# Changing a minibinder against indolepyruvate oxidoreductase subunit beta

The target is indolepyruvate oxidoreductase subunit beta from an Armatimonadota bacterium.

Target sequence: MKDILNISLVGVGGQGTLLASEIICYAVLLAGKDVKKSEVHGMAQRGGSVISQVRIGAKVYSPLIATGETDILVGFEKLESLRYAHLLSSNGIALVNTQEIKPVTVSSGQSEWPSDLDDRLRGAIRHLELIPALDIAQQLGDIRVVNLVMLGSLSRHVEIGEQLWLQAIEQLVKPQFLDINIQAFESGRSFDPQNAR

Starting binder: MKVTLENSDDEDDKEYLEFVKSIMKDVEGLLKDQTEENLKKIDEIINKRIKDKSEDYRKVVYVYTNNKGTFTLMLIPKGKLLKFRIEL

Co-folded model of the target and the binder:
């Protein structure tokens, strides 16, 4: 009998989703748990969709998560989060970066940017946390650490001790960027969207 | 099938590359048809090979991308993270 935690990470190319998912996998392995990961890259050459899925448990055989079985959706971009909201289970939670990045189809005029995006997110997702991860990364001085802010917020929902997350970050992040990525992780972990004014 | 050790140039770590290559040969046929039953067999074979080698080794991370069937295996022998990329 398995108690499997299903995490889907979604965003656009260049947002560091893959590094975030690797850190999750290593932290899980350090905790003595099993993990499997899958990745799907759309037509990413022009900033297309990126999805990474991670399954965590005492024993995990398949990396694949059925539609409607995602426990935690980590949305690195707001529109992509809405696009993949259907992956969530009825009790699933979405952690959504408030950042908006226009896809190529919108930039090229093939489709329109939805004017009511926040309302549609709140209507589609029962348990939603909005994380201002770009703003937090800007305040730290490096917008490239948005992924570690989002990982920090995710860590509040995964039963793995903070020191194991920090060990995983230390192993997978280049030394010259380590301090800023740890600050980003801790900022995201300490951010409480329910107490925000 | 191509197996690359991505995060170490240490000559002492190259023995783990040959070990991973031999494991991946055992499961290569199953990797080409990733049914739930075959994924279970793959996991059982890999974990048996790792357990027979050393209790200090750690677990498999399986990565599937865009129908190419790429994998990442992470081993932690003696507390050192080794990351192997496998391309079918």
């Amino acid at each position: 009998m398995k108690d499997i935690l299903n995490i889907s990470l979604v965003g656009v190319g260049g947002q560091g989703t893959l590094l975030a998912s690797e850190i999750i996998c290593y932290a899980v392995l350090l905790a003595g748990k099993d993990v499997k990961k899958s990745e799907v890259h759309g037509m990413a050459q022009r900033g297309g969709s990126v999805i990474s899925q991670v399954r965590i448990g005492a024993k995990v055989y398949s990396p694949l998560i059925a539609t409607g079985e995602t426990d935690i959706l980590v949305g690195f971009e707001k529109l992509e989060s809405l696009r993949y909201a259907h992956l969530l289970s009825s009790n699933g939670i979405a952690l959504v970066n408030t950042q908006e990045i226009k896809p190529v189809t919108v930039s090229s005029g093939q489709s329109e940017w939805p004017s009511d995006l926040d309302d549609r997110l709140r209507g589609a997702i029962r348990h939603l946390e909005l994380i201002p991860a770009l703003d937090i990364a800007q305040q730290l001085g490096d917008i490239r650490v948005v992924n570690l802010v989002m990982l920090g917020s995710l860590s509040r929902h995964v039963e793995i001790g903070e020191q194991l997350w920090l060990q995983a970050i230390e192993q997978l992040v280049k030394p010259q960027f380590l301090d800023i990525n740890i600050q980003a992780f801790e900022s995201g972990r300490s951010f409480d969207p329910q107490n925000a004014r | 099938m191509k197996v690359t050790l991505e995060n170490s140039d240490d000559e002492d770590d190259k023995e783990y590359l040959e070990f991973v290559k031999s494991i991946m040969k055992d499961v290569e046929g199953l990797l080409k048809d990733q049914t739930e039953e075959n994924l279970k067999k793959i996991d059982e074979i890999i974990n048996k090979r790792i357990k027979d080698k050393s209790e200090d080794y750690r677990k498999v991370v399986y990565v599937y991308t865009n129908n190419k069937g790429t994998f990442t295996l992470m081993l932690i022998p003696k507390g050192k993270l080794l990351k192997f990329r496998i391309e079918l």

All structures and binding outcomes here are computed, not measured.

## Step 1

Changing binder Lys59 to Arg, Val60 to Ile and Tyr62 to Asn is a predicted wash. Arg59 adds a hydrogen bond to the backbone of target Leu29, while Asn62 loses a backbone hydrogen bond to target Lys37, so the effects may cancel. The starting binder remains the working design.

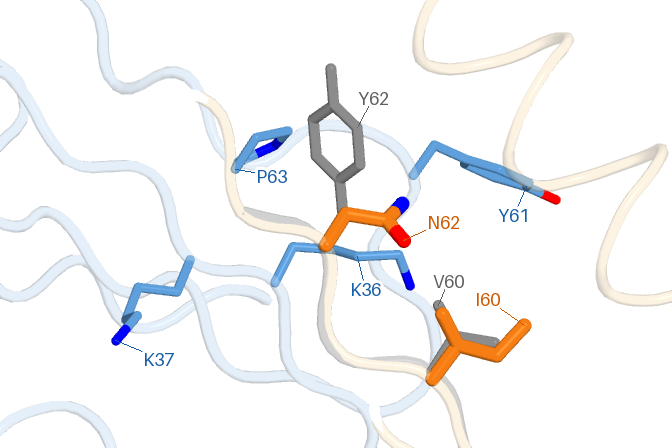
Tyr62 to Asn and Val60 to Ile with target Lys36, Lys37, Tyr61 and Pro63; old side chains are gray, new ones orange and target residues blue. Dashes in these pictures mark polar contacts in a single prediction; the discussion ignores those that don't recur across predictions.

## Step 2

Binding-wise, the Lys40 to Arg variant is predicted to be unchanged. Both long, positive side chains rest against target Tyr61, and the change is dropped.

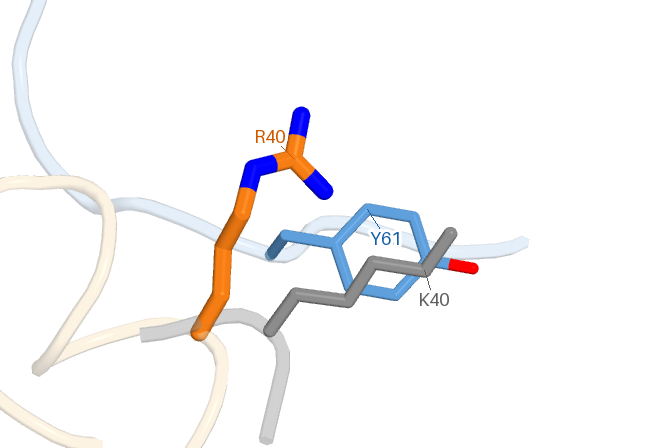
Lys40 to Arg with target Tyr61.

## Step 3

Introduced together, Asn47 to Met, Val60 to Ile and Val63 to Ile have no appreciable effect on predicted binding. Met47 makes no lasting contact, Ile60 only grazes the target, and Ile63 loosens the packing on target Lys37. None is kept.

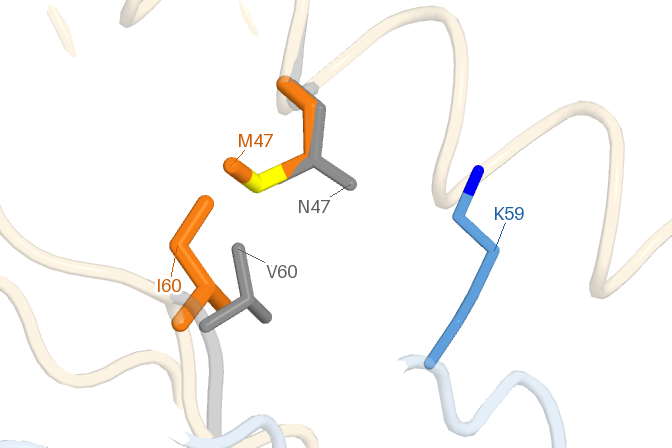
Val60 to Ile and Asn47 to Met with target Lys59.

## Step 4

Consider Leu39 to Phe, Asn67 to Gly and Lys68 to Pro, which together improve modelled binding. On the binder's second helix, Leu39 packed only on target Ser62, whereas the broad phenyl ring covers the target loop from Tyr61 to Leu64.

Binder positions 67 and 68 stay clear of the target but may reshape their own loop, since neighboring Asn66 gains a backbone hydrogen bond to target Glu39. Either effect could matter, and all three changes enter the working design.

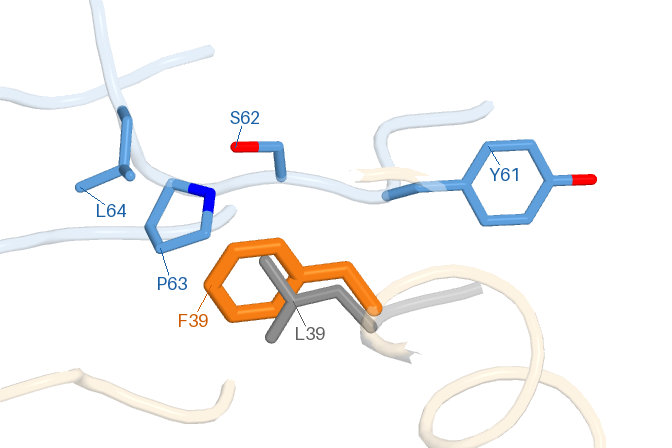
Leu39 to Phe with target Tyr61, Ser62, Pro63 and Leu64.

## Step 5

Modelled with the target, the variant with Phe39 to His, Lys40 to Tyr and Val63 to Leu seems no different as a binder. His39 retains most of the loop contacts and Tyr40 still meets target Tyr61, though Leu63 only brushes target Lys37. A polar ring appears tolerable at 39, but the working design stands.

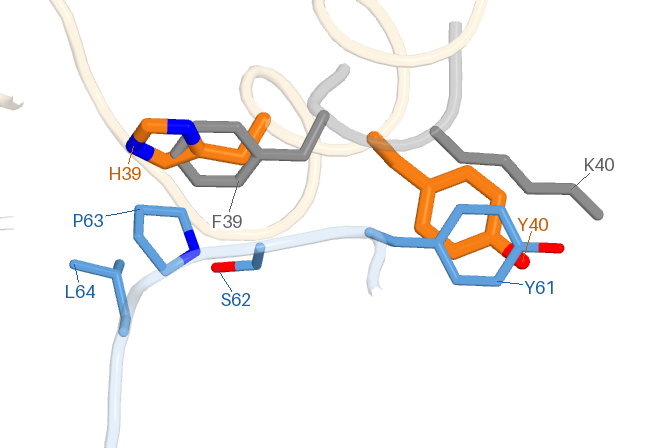
Phe39 to His and Lys40 to Tyr with target Tyr61 through Leu64.

## Step 6

The predicted outcome for Tyr64 to Leu, against the working design, is a wash. This binder loop residue loses its backbone hydrogen bond to target Lys37 but keeps the one to Glu39 and still packs on target Pro63. The ring seems dispensable, though Tyr64 stays.

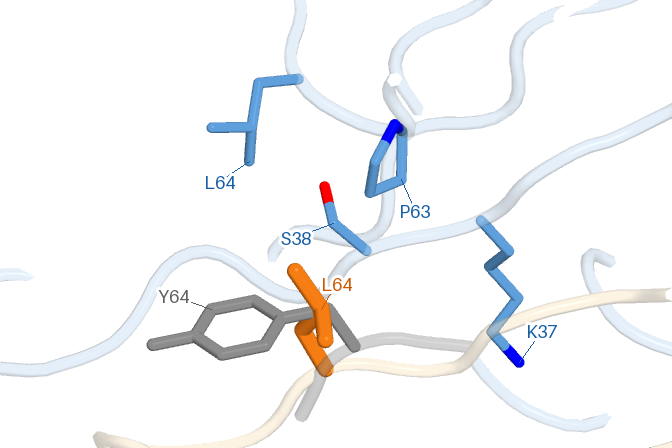
Tyr64 to Leu with target Lys37, Ser38, Pro63 and Leu64.

## Step 7

The variant with Phe39 to Ala, Asp43 to Ser and Lys83 to Tyr is severely impaired in predicted binding. Ala39 hardly reaches the target loop, and Ser43 forfeits salt bridges to target Lys36 and Lys59. Tyr83 trades a salt bridge with target Glu22 for a hydrogen bond. Any of these could be costly, and all are discarded.

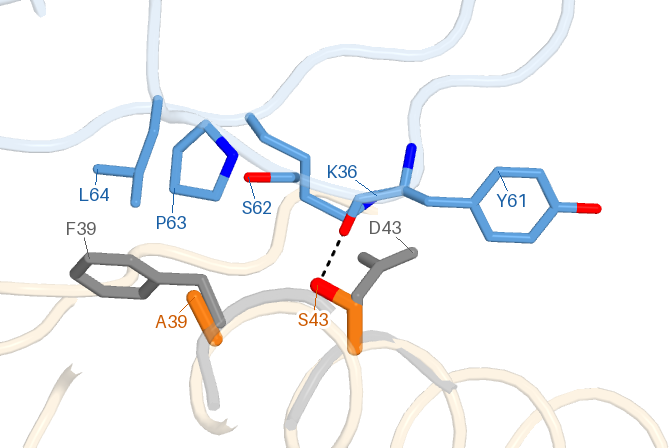
Phe39 to Ala and Asp43 to Ser with target Lys36 and Tyr61 through Leu64, the old binder laid onto the new pose.

## Step 8

In this binder, Lys40 to Glu, Tyr64 to Ser and Lys83 to Pro greatly impair predicted binding. Glu40 still packs on target Tyr61, but Ser64 loses its backbone hydrogen bonds and its contact with target Pro63. Pro83 abandons target Glu22 and may also disturb the binder's fourth strand. The set is dropped.

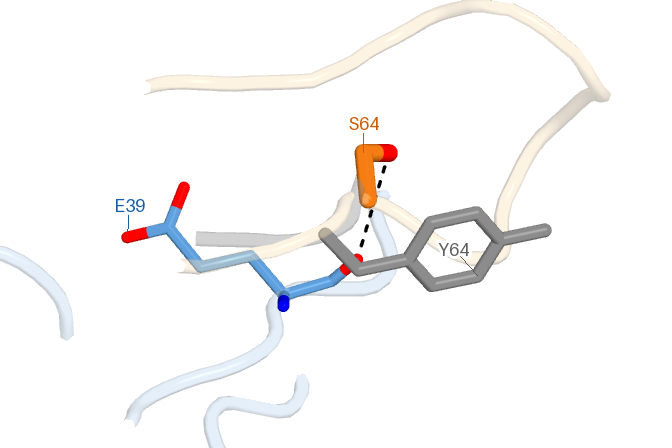
Tyr64 to Ser with target Glu39, the old binder laid onto the new pose.

## Step 9

Consider Asn7 to Ile, Asp43 to Glu and Val60 to Lys, which worsen modelled binding. Glu43 keeps the salt bridge to target Lys36 but loses the one to target Lys59, suggesting that length matters as well as charge. Lys60 reaches target Asp34 but also lies against nonpolar Leu29, while Ile7 makes only glancing contact. None is kept.

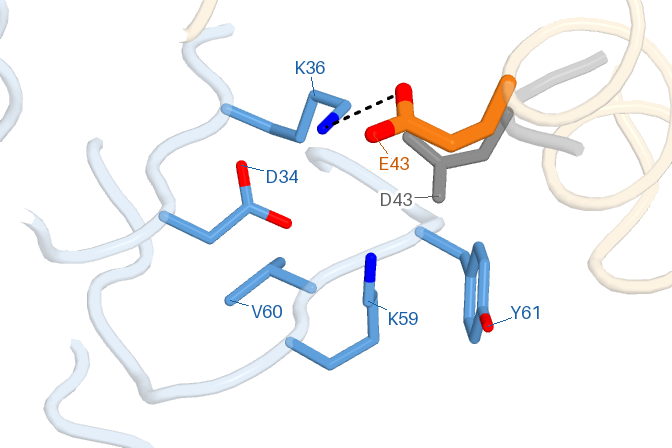
Asp43 to Glu with target Asp34, Lys36, Lys59, Val60 and Tyr61.

## Step 10

With Lys59 to Tyr, Val61 to Phe and Val63 to Trp, the modelled variant seems a stronger binder. All three lie on the binder's second strand, and the pose shifts. Trp63 forms backbone hydrogen bonds to target Lys37 and Glu39, pairing strand with strand, and packs on target Pro63.

Tyr59 and Phe61 touch the target only lightly, while binder Val60 takes over the packing on target Leu29 and reaches Cys25. The benefit may come from this whole rearrangement, and all three changes are carried forward.

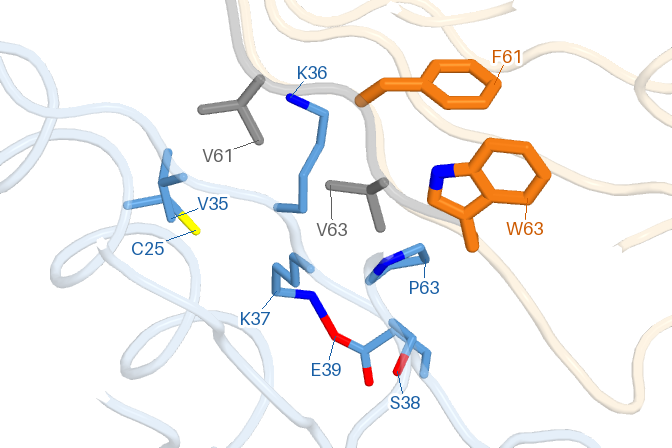
Val63 to Trp and Val61 to Phe with target Cys25, Val35 through Glu39, and Pro63.

## Step 11

The predicted outcome for Val60 to Leu is a gain. Valine packed on target Cys25, Leu29 and Val35; leucine gives up Val35 and reaches Tyr26, probably fitting the nonpolar face of that helix better. Isoleucine brought no evident benefit here, but it was tried with other changes and before the pose shifted. Leu60 joins the working design.

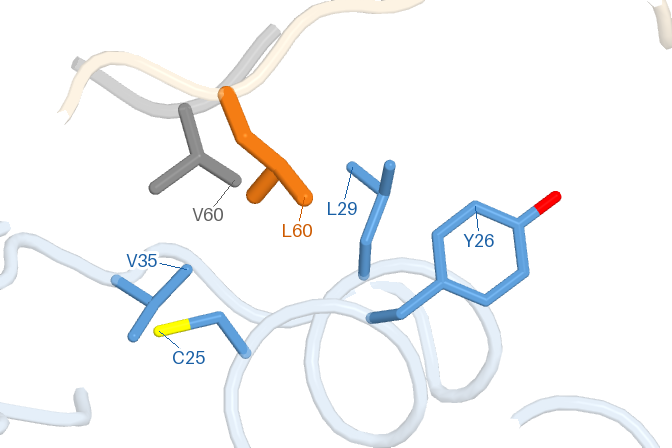
Val60 to Leu with target Cys25, Tyr26, Leu29 and Val35.

## Step 12

Binding-wise, the variant with Trp63 to Ser, Ile76 to Val and Leu81 to Pro is predicted to be badly impaired. Val76 and Pro81 still meet target Tyr26, but Ser63 loses both the strand pairing and the tryptophan's packing. Binder Leu60 also slips off target Tyr26 and Leu29. The changes are discarded.

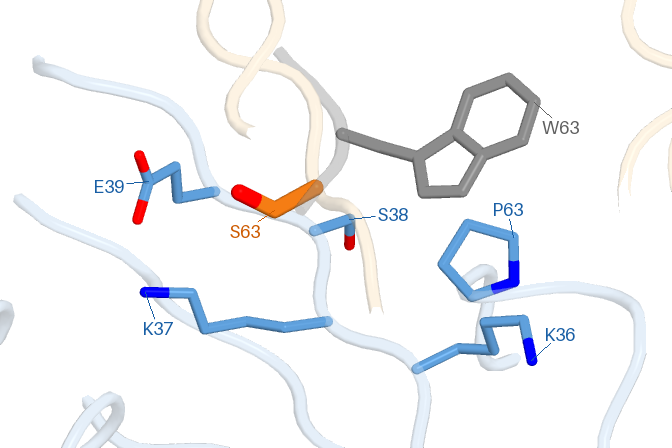
Trp63 to Ser with target Lys36 through Glu39, and Pro63.

## Step 13

Introducing Phe39 to His, Tyr59 to Leu and Lys83 to Tyr sharply impairs predicted binding. His39 loses target Tyr61 and Pro63, Leu59 remains peripheral, and Tyr83 gives up the salt bridge to target Glu22. Histidine was tolerated in the earlier pose, so suspicion leans toward Lys83, whose replacement also featured in steps 7 and 8. None is kept.

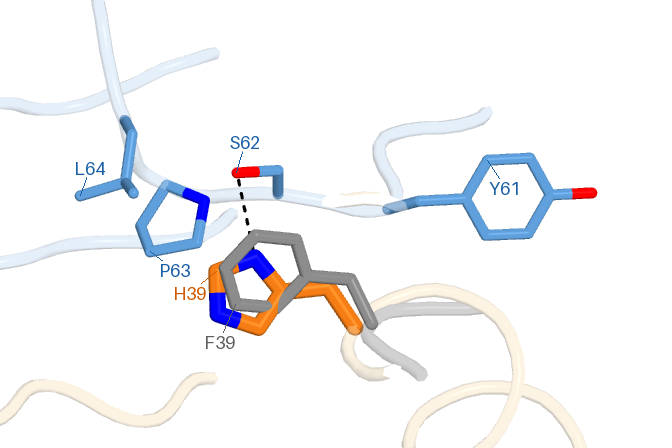
Phe39 to His with target Tyr61 through Leu64.

## Step 14

Consider Phe61 to Pro, which makes modelled binding far worse. Phe61 only skimmed target Lys36 and Lys37, so its own contacts explain little. Proline lacks a backbone NH and probably distorts the binder's strand: Leu60 comes off target Tyr26 and Leu29, and Tyr62 off target Glu22. Phe61 stays.

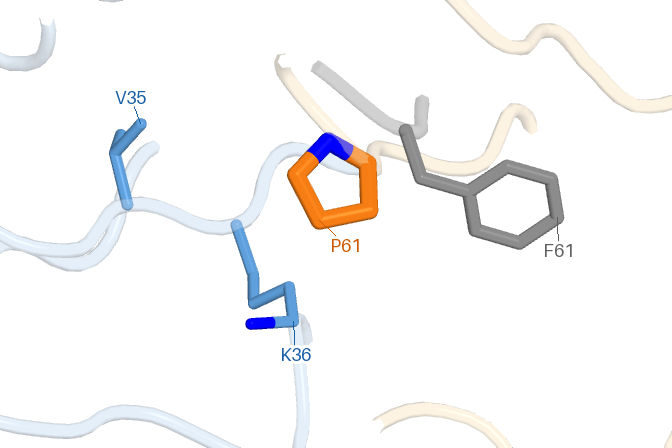
Phe61 to Pro with target Val35 and Lys36.

## Step 15

The modelled variant with Asp9 to Thr, Glu36 to Asn and Asp52 to Glu seems a much weaker binder. Binder positions 9 and 52 make no lasting contact, Asn36 gains a hydrogen bond to target Ser62, and Phe39 loses target Tyr61. These small differences do not explain so large a loss. The set is dropped.

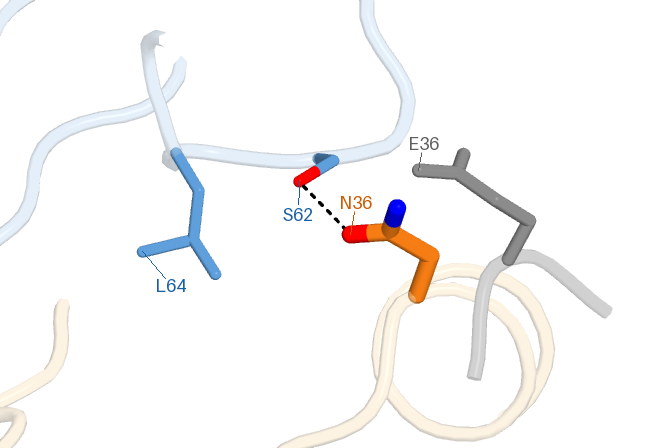
Glu36 to Asn with target Ser62 and Leu64.

## Step 16

The predicted outcome for Arg58 to Gly, Trp63 to Ser and Leu81 to Pro is a large loss. Gly58 has no side chain to lay on target Leu29. Ser63 keeps only the backbone hydrogen bond to target Glu39, and Pro81 loses target Gln171. Packing thins in several places, and the working design stands.

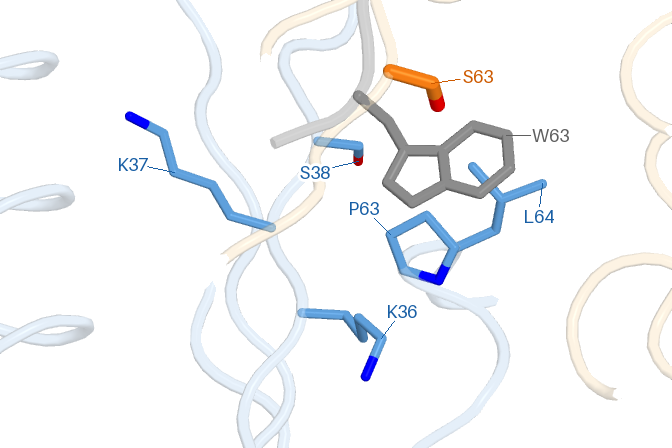
Trp63 to Ser with target Lys36, Lys37, Ser38, Pro63 and Leu64.

## Step 17

The variant with Lys40 to Arg, Trp63 to Lys and Leu81 to Phe is heavily impaired in predicted binding. Phe81 adds contact with target Leu172, but Lys63 loses the strand pairing, Arg40 leaves target Tyr61, and binder Phe39 loses most of its loop contacts. Arg40 alone was harmless earlier, so losing tryptophan is a likelier cause, though not an isolated one. None is kept.

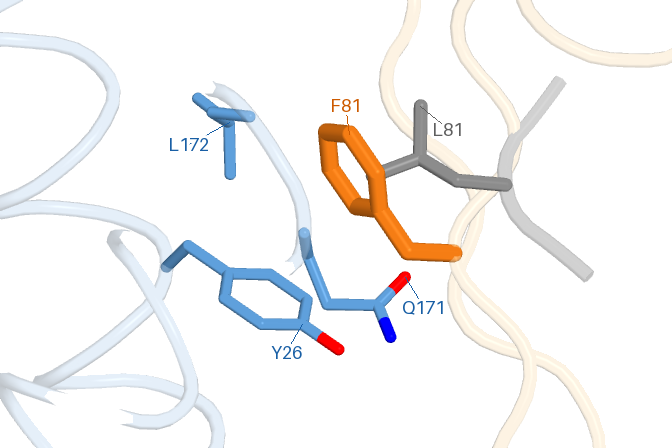
Leu81 to Phe with target Tyr26, Gln171 and Leu172.

## What this target wants

The best design is the one from step 11, predicted to bind far better than the start, with a confidently modelled interface. It carries Phe39, Tyr59, Leu60, Phe61, Trp63, Gly67 and Pro68.

Final binder: MKVTLENSDDEDDKEYLEFVKSIMKDVEGLLKDQTEENFKKIDEIINKRIKDKSEDYRYLFYWYTNGPGTFTLMLIPKGKLLKFRIEL

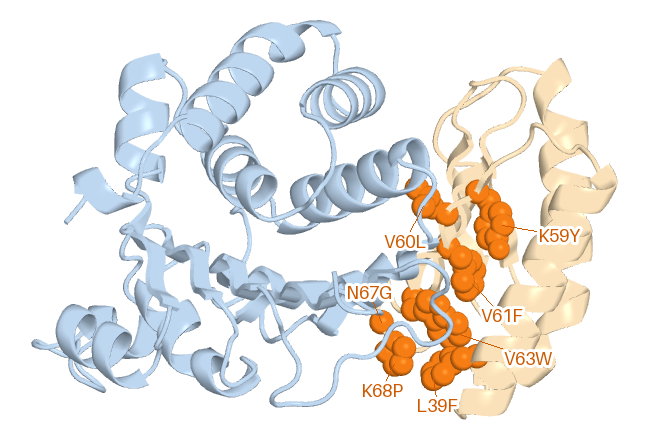
The final complex, with the target pale blue, the binder pale orange and side chains that differ from the start as orange spheres.

The predictions favor a binder whose second strand pairs with target Lys37 and Glu39, with tryptophan at binder position 63 packing on target Ser38 and Pro63. They favor leucine at binder position 60 against target Cys25, Tyr26 and Leu29, the only gain traced to a single change. Binder Arg58, Tyr62, Ile76 and Leu81 add packing around that helix.

A ring at binder position 39, preferably phenylalanine, suits the target loop from Tyr61 to Leu64. The favored charges are binder Asp43, facing target Lys36 and Lys59, and binder Lys83, facing target Glu22.

Above all, the predictions argue against proline at binder position 61. On the evidence of combined changes, they also discourage alanine at 39, lysine at 60, serine or lysine at 63, and giving up the salt bridges at 43 and 83.